# Fitting an antibody to SdhE, one side chain at a time

How do you cover a surface that is both greasy and charged? Our target, the FAD assembly factor SdhE, presents tryptophan, methionine and leucine right beside acidic and basic side chains. A binder has to shelter the first group from water without stranding the second.

Here is the target: MNDDSSAAAAQRKRLYWHSRRGMWELDLLLIPFLEARYDDLEASDQAAFRALLEEEDQDLFAWMMRREWPEDPERRRIVQMIVEHAESTDNDSRRAL

And here is our starting antibody Fv: VH: EVQLVQSGAEVKKPGESLKISCKGSGYDFTYQSIGWVRQMPGKGLEWMGIILPLFSYSRYSPSFQGQVTISADKSITTAYLQWSSLKASDTAMYYCARRNEEYFSNGLGLWGQGTLVTVSS VL: DIVMTQTPLSSPVTLGQPASISCRSSQSLVNRYGKNELSWLQQRPGQPPRLLIYEASKRDSGVPDRFSGSGAGTDFTLKISRVEAEDVGVYYCMQGLELPLTFGGGTKVEIK

Here is the predicted structure of the unmutated complex.
Amino acid sequence: MNDDSSAAAAQRKRLYWHSRRGMWELDLLLIPFLEARYDDLEASDQAAFRALLEEEDQDLFAWMMRREWPEDPERRRIVQMIVEHAESTDNDSRRAL
Amino acid sequence: EVQLVQSGAEVKKPGESLKISCKGSGYDFTYQSIGWVRQMPGKGLEWMGIILPLFSYSRYSPSFQGQVTISADKSITTAYLQWSSLKASDTAMYYCARRNEEYFSNGLGLWGQGTLVTVSS
Amino acid sequence: DIVMTQTPLSSPVTLGQPASISCRSSQSLVNRYGKNELSWLQQRPGQPPRLLIYEASKRDSGVPDRFSGSGAGTDFTLKISRVEAEDVGVYYCMQGLELPLTFGGGTKVEIK
């Protein structure tokens, strides 16, 4: 059954595409999280991340920048995980994008 | 008014360290990322990297990874570009820039005036 | 990285005549919303770059309407309908679809 690995690769491409937004602040938060954390998330958190990508850039920006909070608890949880990942990342590592 | 004001021109020798600054004013500095752009003499524009001050979160173009450090001090609304050991090839004009807050795109609508760095023996 | 290719490298123009600058990207600049993440910058001699056009065709505030942008996908054009002396400088296209941001090589507009 090679379909599972092909389906996973296709899903990763779609997630990457949808994580790229029109604002570099969002790309800086969403893409590193996708690359480092997504595969190790529980299924409910993975579903929350996928649902988060359906939100508008204005809402994502406000949430990720801590200007507003999502009303939905699942949204709040996944947003917090993304922000915490960014805060915990060693900025002196000088990682390339 | 919204502006980015950069530190003055620098003349340095190879091997010296340098930290240049970009002070943002007239907007909420904490929530707006600032990018750095290099322009070598007579050449085009090169994006170097970016910092999001809220998290002190910086990322670099692959060409500049390990070559410079980008940082910010939120308390004085200032971003920095820093070299630990300058090379003659670092001679260039350096700009800070950010996108327009109201455009949900990466158009760079606000630019500092530039800092000329000259590295020669 | 998305490669941005500009032509021509130099565009000498008679005052009052039009100028046209072409920019091509190595991949589509259409984002998930169907918008083209292409900007045009102007750099007058001795000055920092200035944003002229964002989203391929939208003028930034204060930009004269003699500047217009068009195109989609991978092919974009900046037009100056009537070149004035103050339009002398180097023009760059820039893609904003993905980091790292990348620029075209520049087109020098000058009065002949």
């Amino acid at each position: 059954m090679n379909d599972d690995s092909s389906a996973a690769a296709a899903q990763r491409k779609r997630l990457y595409w949808h994580s790229r937004r029109g604002m570099w602040e969002l790309d800086l938060l969403l893409i590193p999280f996708l690359e480092a954390r997504y595969d190790d998330l529980e299924a409910s958190d993975q579903a929350a991340f996928r649902a988060l990508l359906e939100e508008e850039d204005q809402d994502l920006f406000a949430w990720m920048m801590r200007r507003e909070w999502p009303e939905d608890p699942e949204r709040r949880r996944i947003v917090q995980m993304i922000v915490e990942h960014a805060e915990s990342t060693d900025n002196d590592s000088r990682r390339a994008l | 008014e919204v502006q980015l004001v950069q530190s003055g021109a620098e003349v340095k020798k190879p091997g010296e360290s340098l930290k240049i600054s970009c002070k943002g004013s007239g907007y909420d500095f904490t929530y707006q990322s600032i990018g750095w752009v290099r322009q070598m003499p007579g050449k085009g524009l090169e994006w170097m990297g970016i910092i999001l001050p809220l998290f002190s979160y910086s990322r670099y173009s692959p060409s500049f990874q390990g070559q410079v450090t980008i940082s910010a001090d939120k308390s004085i609304t200032t971003a920095y570009l820093q070299w630990s050991s300058l090379k003659a090839s670092d001679t260039a004009m350096y700009y800070c820039a950010r996108r327009n807050e109201e455009y949900f795109s990466n158009g760079l609508g606000l630019w500092g005036q530039g800092t000329l760095v000259t590295v020669s023996s | 990285d998305i490669v941005m290719t500009q032509t021509p490298l130099s565009s000498p123009v008679t005052l009052g005549q039009p100028a046209s600058i072409s920019c091509r990207s190595s991949q589509s600049l259409v984002n998930r919303y169907g918008k083209n993440e292409l900007s045009w910058l102007q750099q007058r001699p001795g000055q920092p770059p200035r944003l002229l056009i964002y989203e391929a065709s939208k003028r930034d505030s204060g930009v004269p309407d003699r500047f217009s942008g068009s195109g989609a996908g991978t092919d974009f054009t900046l037009k100056i309908s009537r070149v004035e002396a103050e339009d002398v400088g180097v023009y760059y296209c820039m893609q904003g679809l993905e980091l790292p941001l990348t620029f075209g090589g520049g087109t020098k507009v000058e009065i002949k």

Every structure and every effect on binding I describe comes from computation rather than experiment. Numbering runs sequentially along each chain. Antibody residues carry the label VH or VL, and unlabelled residues belong to SdhE. We compare each variant with the incumbent, the best design so far.

## VL L97G

In predicted binding, L97G is neither a gain nor a loss. In CDR-L3, VL Leu97 only grazes Arg20 and Asp27, and glycine does much the same. Nearby, Trp24 trades some heavy-chain contacts for a hydrogen bond to the VL Gly96 backbone. We keep the starting design.

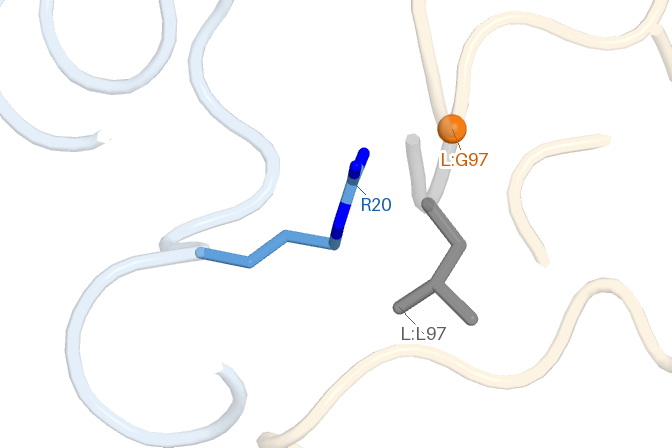
VL L97G beside target Arg20, with the old side chain in gray, the new in orange and target residues in blue. In every panel, a dashed line is a polar contact in that particular model; the description keeps to bonds found in a majority of the models.

## VH F55L

Next we make F55L, in CDR-H2, and modelled binding is about the same. VH Phe55 rests against Leu29, Val83 and Glu87, whereas leucine keeps only Glu87. The contacts don't explain why that costs so little. Phenylalanine stays.

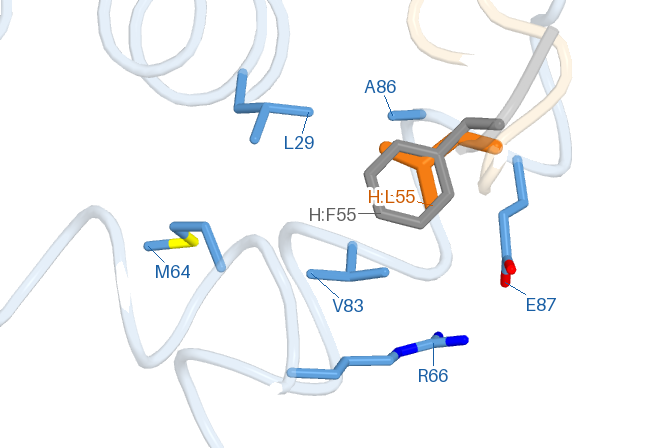
VH F55L among target Leu29, Val83, Ala86 and Glu87.

## VH S56A

As for S56A, predicted binding is essentially unaffected. This CDR-H2 serine has no lasting partner on the target, and alanine merely brushes Asn91, so the hydroxyl seems dispensable. The incumbent stands.

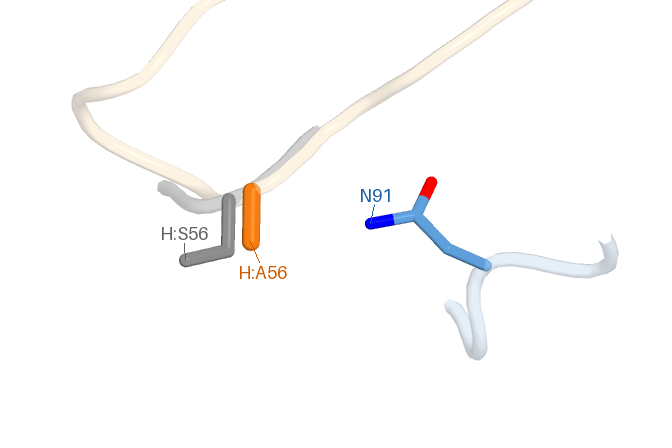
VH S56A near target Asn91.

## VH R99L

With R99L, computed affinity decreases. In CDR-H3, VH Arg99 lies against Met23 and Trp24 and forms a salt bridge with Glu25. Leucine retains only Trp24, which also loses its hydrogen bonds with VH Ser33 and VH Asn106. A purely greasy side chain may sit poorly among these polar groups. We keep arginine.

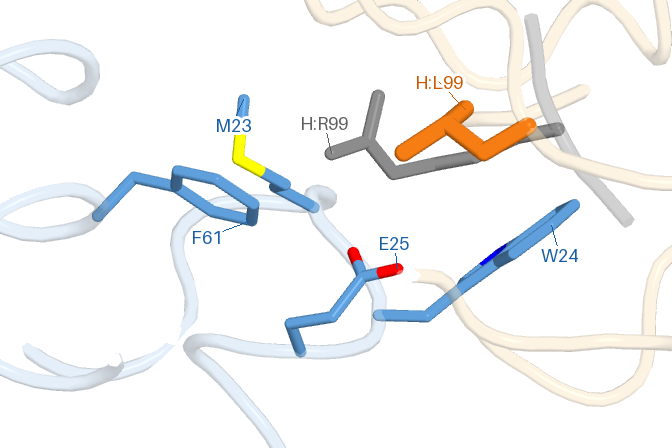
VH R99L with target Met23, Trp24, Glu25 and Phe61.

## VH Y31T

The prediction for Y31T is a gain in binding. In CDR-H1, VH Tyr31 leans on Met65 and Arg67. Threonine still touches Met65 and now hydrogen-bonds to Arg67, suggesting that the shorter side chain places its hydroxyl more usefully. This variant becomes the incumbent.

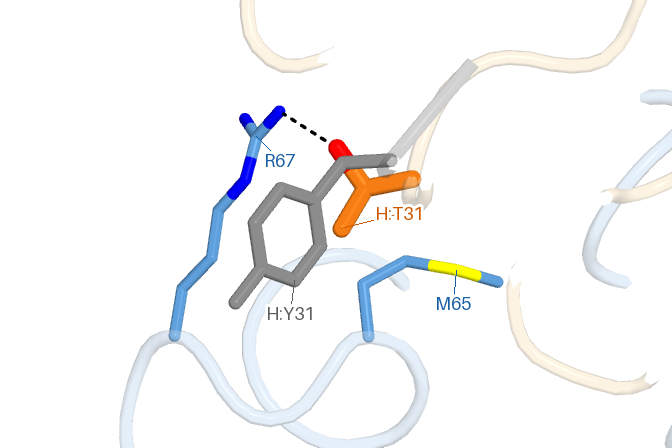
VH Y31T beside target Met65 and Arg67.

## VH R99N

In modelled binding, R99N is roughly level with the incumbent. Asparagine gives up the arginine's Met23 contact and Glu25 salt bridge, and settles against Trp24. So the missing salt bridge alone probably doesn't explain leucine's decline: polarity may matter more here than charge. We retain arginine.

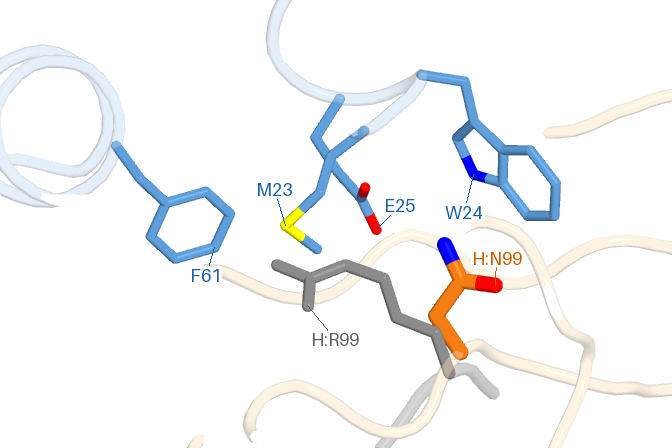
VH R99N with target Met23, Trp24, Glu25 and Phe61.

## VL G96S

We turn to G96S, in CDR-L3, and predicted binding shows no real change. Neither glycine nor serine engages the target steadily here. VH Tyr57 picks up Pro32, to no evident benefit, and glycine stays.

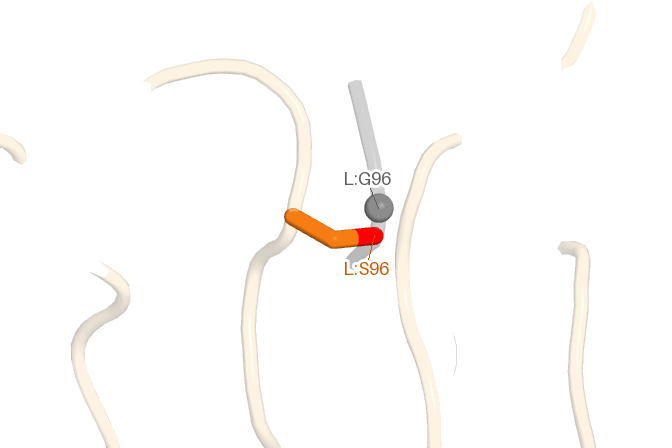
VL G96S, with no target residue close enough to draw.

## VH E101I

With E101I, computed binding is much as before. This CDR-H3 glutamate forms a salt bridge with Arg67, while isoleucine finds no stable partner. Perhaps the ion pair only just repays the cost of drawing its charges away from water. The incumbent remains.

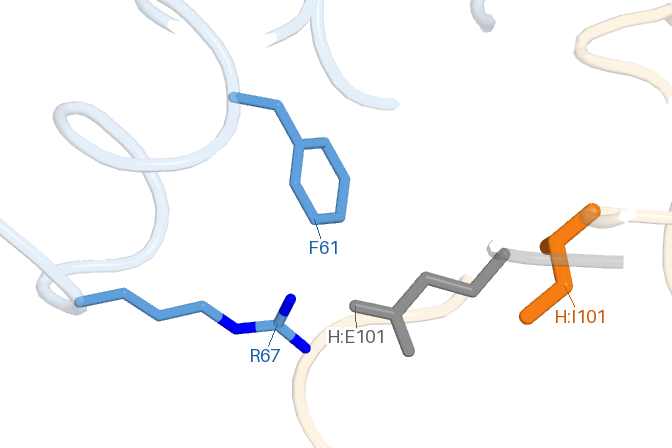
VH E101I near target Phe61 and Arg67.

## VH F55Y

As a result of F55Y, predicted affinity increases. Tyrosine preserves the ring's contacts with Leu29, Val83, Ala86 and Glu87, and adds a hydrogen bond to the Met64 backbone. VH Ser58 also gains one to the Ser93 backbone.

Remember that leucine here roughly matches phenylalanine. I infer that the advantage comes from the hydroxyl finding a polar partner beside a greasy patch. We carry this mutation forward with VH Y31T.

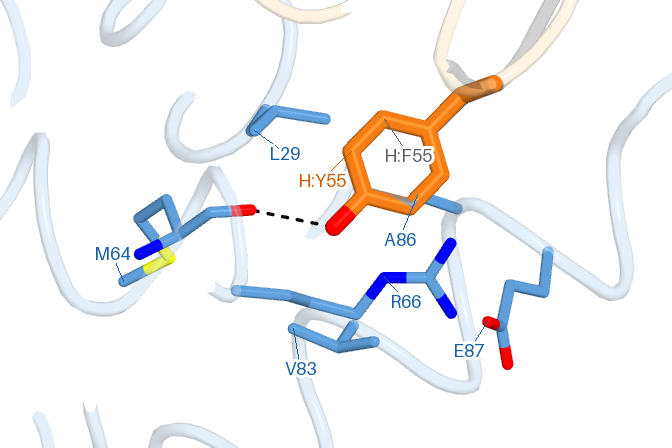
VH F55Y among target Leu29, Met64, Val83, Ala86 and Glu87.

## VH L54I

For expected binding, L54I is neither a step forward nor a step back. In CDR-H2, VH Leu54 touches Met65, and isoleucine reaches Arg66 as well. Meanwhile, the bond from VH Ser58 to Ser93 disappears, so small changes may cancel. Leucine stays.

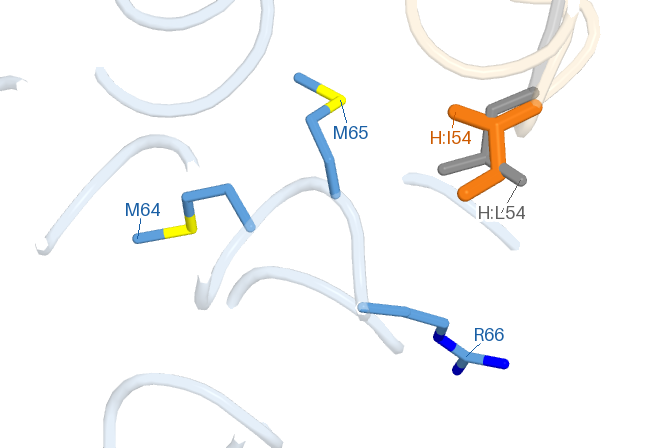
VH L54I beside target Met64, Met65 and Arg66.

## VL L101A

Now we make L101A, in CDR-L3, and modelled binding improves. Both leucine and alanine touch Trp24. With alanine, that tryptophan also meets VH Trp47 and hydrogen-bonds to the VL Gly96 backbone, although its bond to VH Ser33 is among the contacts lost. The smaller side chain plausibly gives the indole room to settle between the chains. This is our new incumbent.

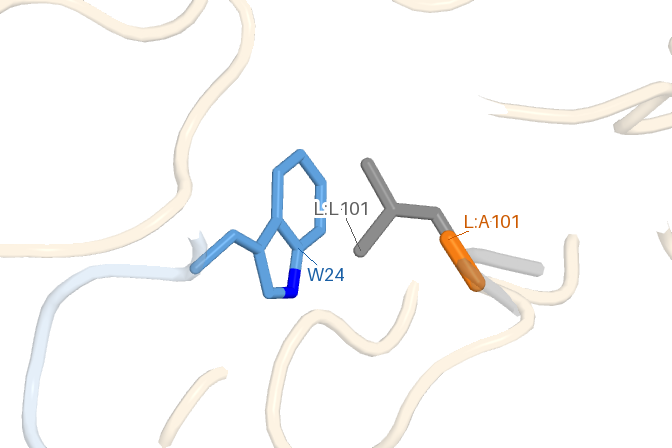
VL L101A beside target Trp24.

## VH Y103G

As for Y103G, predicted binding hardly moves. Neither residue makes a persistent target contact, which probably explains how CDR-H3 can spare a whole aromatic ring. We leave the tyrosine in place.

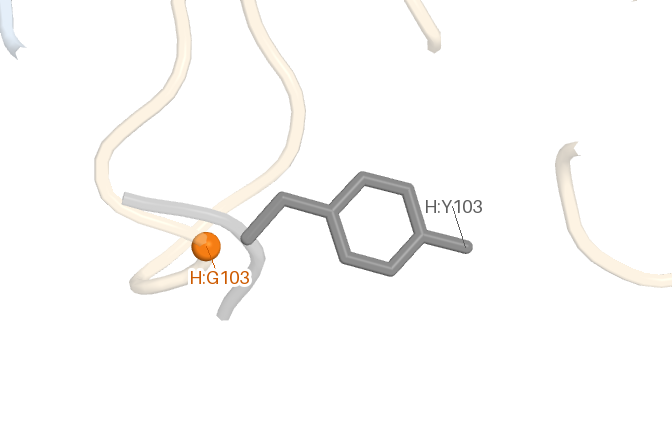
VH Y103G, with no target residue within drawing range.

## VH L54I, alongside VL Ala101

With L54I on this background, computed affinity holds. Leucine and isoleucine now both contact Met65 and Arg66. New hydrogen bonds from VH Arg59 and VH Tyr60 to the backbone of the target's tail bring no clear advantage, and the incumbent stands.

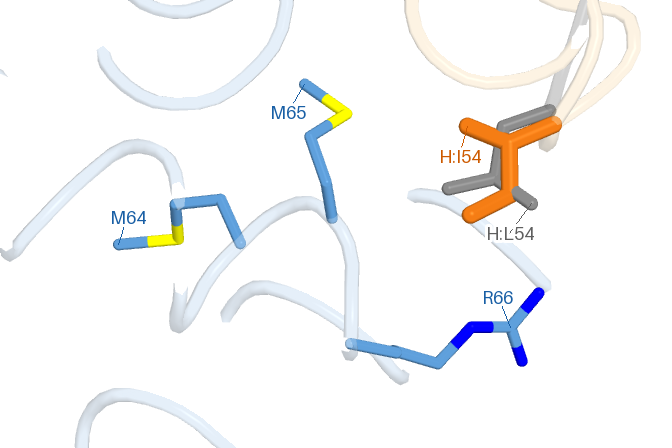
VH L54I with target Met64, Met65 and Arg66.

## VH D28Q

The prediction for D28Q is no appreciable change in binding. In CDR-H1, VH Asp28 forms a salt bridge with Arg67, which glutamine only skims. As with VH Glu101, an ion pair to this arginine appears expendable, though new contacts with the target's Leu97 could compensate. Aspartate stays.

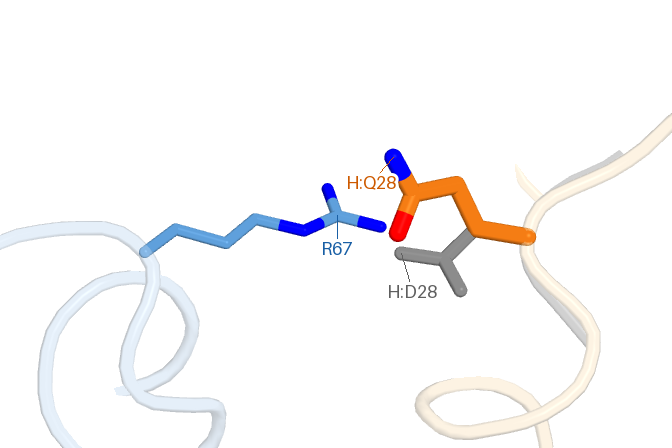
VH D28Q near target Arg67.

## VH F104W

In modelled binding, F104W about ties with the incumbent. In CDR-H3, VH Phe104 sits on Met23, and tryptophan extends to Asp57, Gln58 and Phe61 too. Covering polar groups may cost as much as the extra packing earns. We keep phenylalanine.

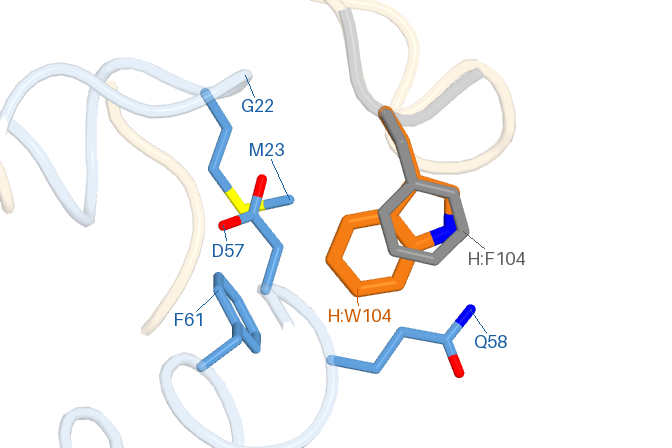
VH F104W among target Met23, Asp57, Gln58 and Phe61.

## VL V30Y

We make V30Y, in CDR-L1, and predicted binding is about the same. Valine and tyrosine both make only glancing contact with Trp17, so the larger ring apparently finds nothing more to hold. Valine stays.

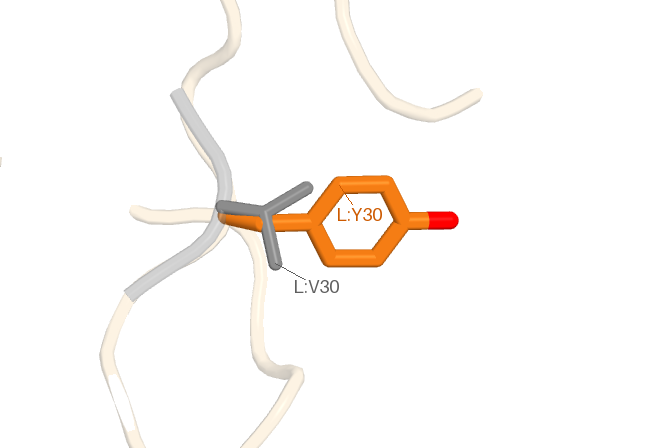
VL V30Y, with no target residue near enough to show.

## VH Y31T + VH F55Y + VL L101A

These mutations together give our best design. It is predicted to bind far better than the start, and its interface is modelled with confidence.

Here is its sequence: VH: EVQLVQSGAEVKKPGESLKISCKGSGYDFTTQSIGWVRQMPGKGLEWMGIILPLYSYSRYSPSFQGQVTISADKSITTAYLQWSSLKASDTAMYYCARRNEEYFSNGLGLWGQGTLVTVSS VL: DIVMTQTPLSSPVTLGQPASISCRSSQSLVNRYGKNELSWLQQRPGQPPRLLIYEASKRDSGVPDRFSGSGAGTDFTLKISRVEAEDVGVYYCMQGLELPATFGGGTKVEIK

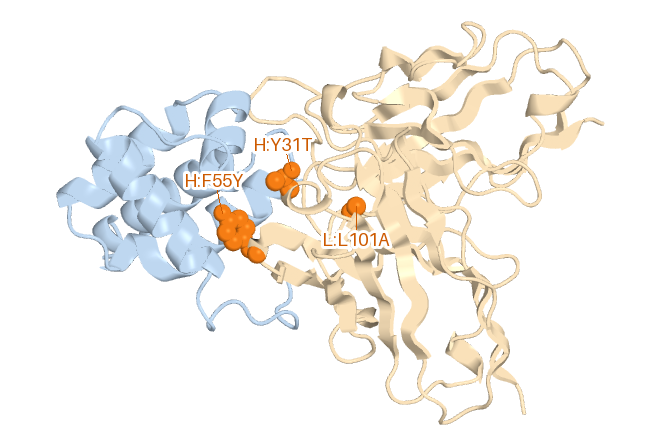
The whole final complex, with SdhE in pale blue, the antibody in pale orange and the side chains changed by VH Y31T + VH F55Y + VL L101A as orange spheres.

So what does SdhE want from a binder? The predictions favor a roomy hydrophobic pocket for Trp24, lined by VH Trp47, VH Ile50, VH Leu108 and VL Leu99, with a small residue at VL position 101. Next door, they favor polar company for Glu25, supplied by VH Ser33 and VH Arg99.

Around Leu29 and Met65, they favor nonpolar contact combined with well-placed hydroxyls: VH Tyr55 reaching the Met64 backbone, and VH Thr31 reaching Arg67. VL Arg32, VL Tyr33 and VL Glu98 provide a polar rim against His18, Arg20, Arg21 and Asp57, although no variant tests them.

The models argue against leucine at VH position 99, and prefer less bulk at VH position 31 and VL position 101. They show no clear reward for simply enlarging a ring or keeping every salt bridge. What they favor is room for the target's tryptophan, and polar groups placed where a partner is already waiting.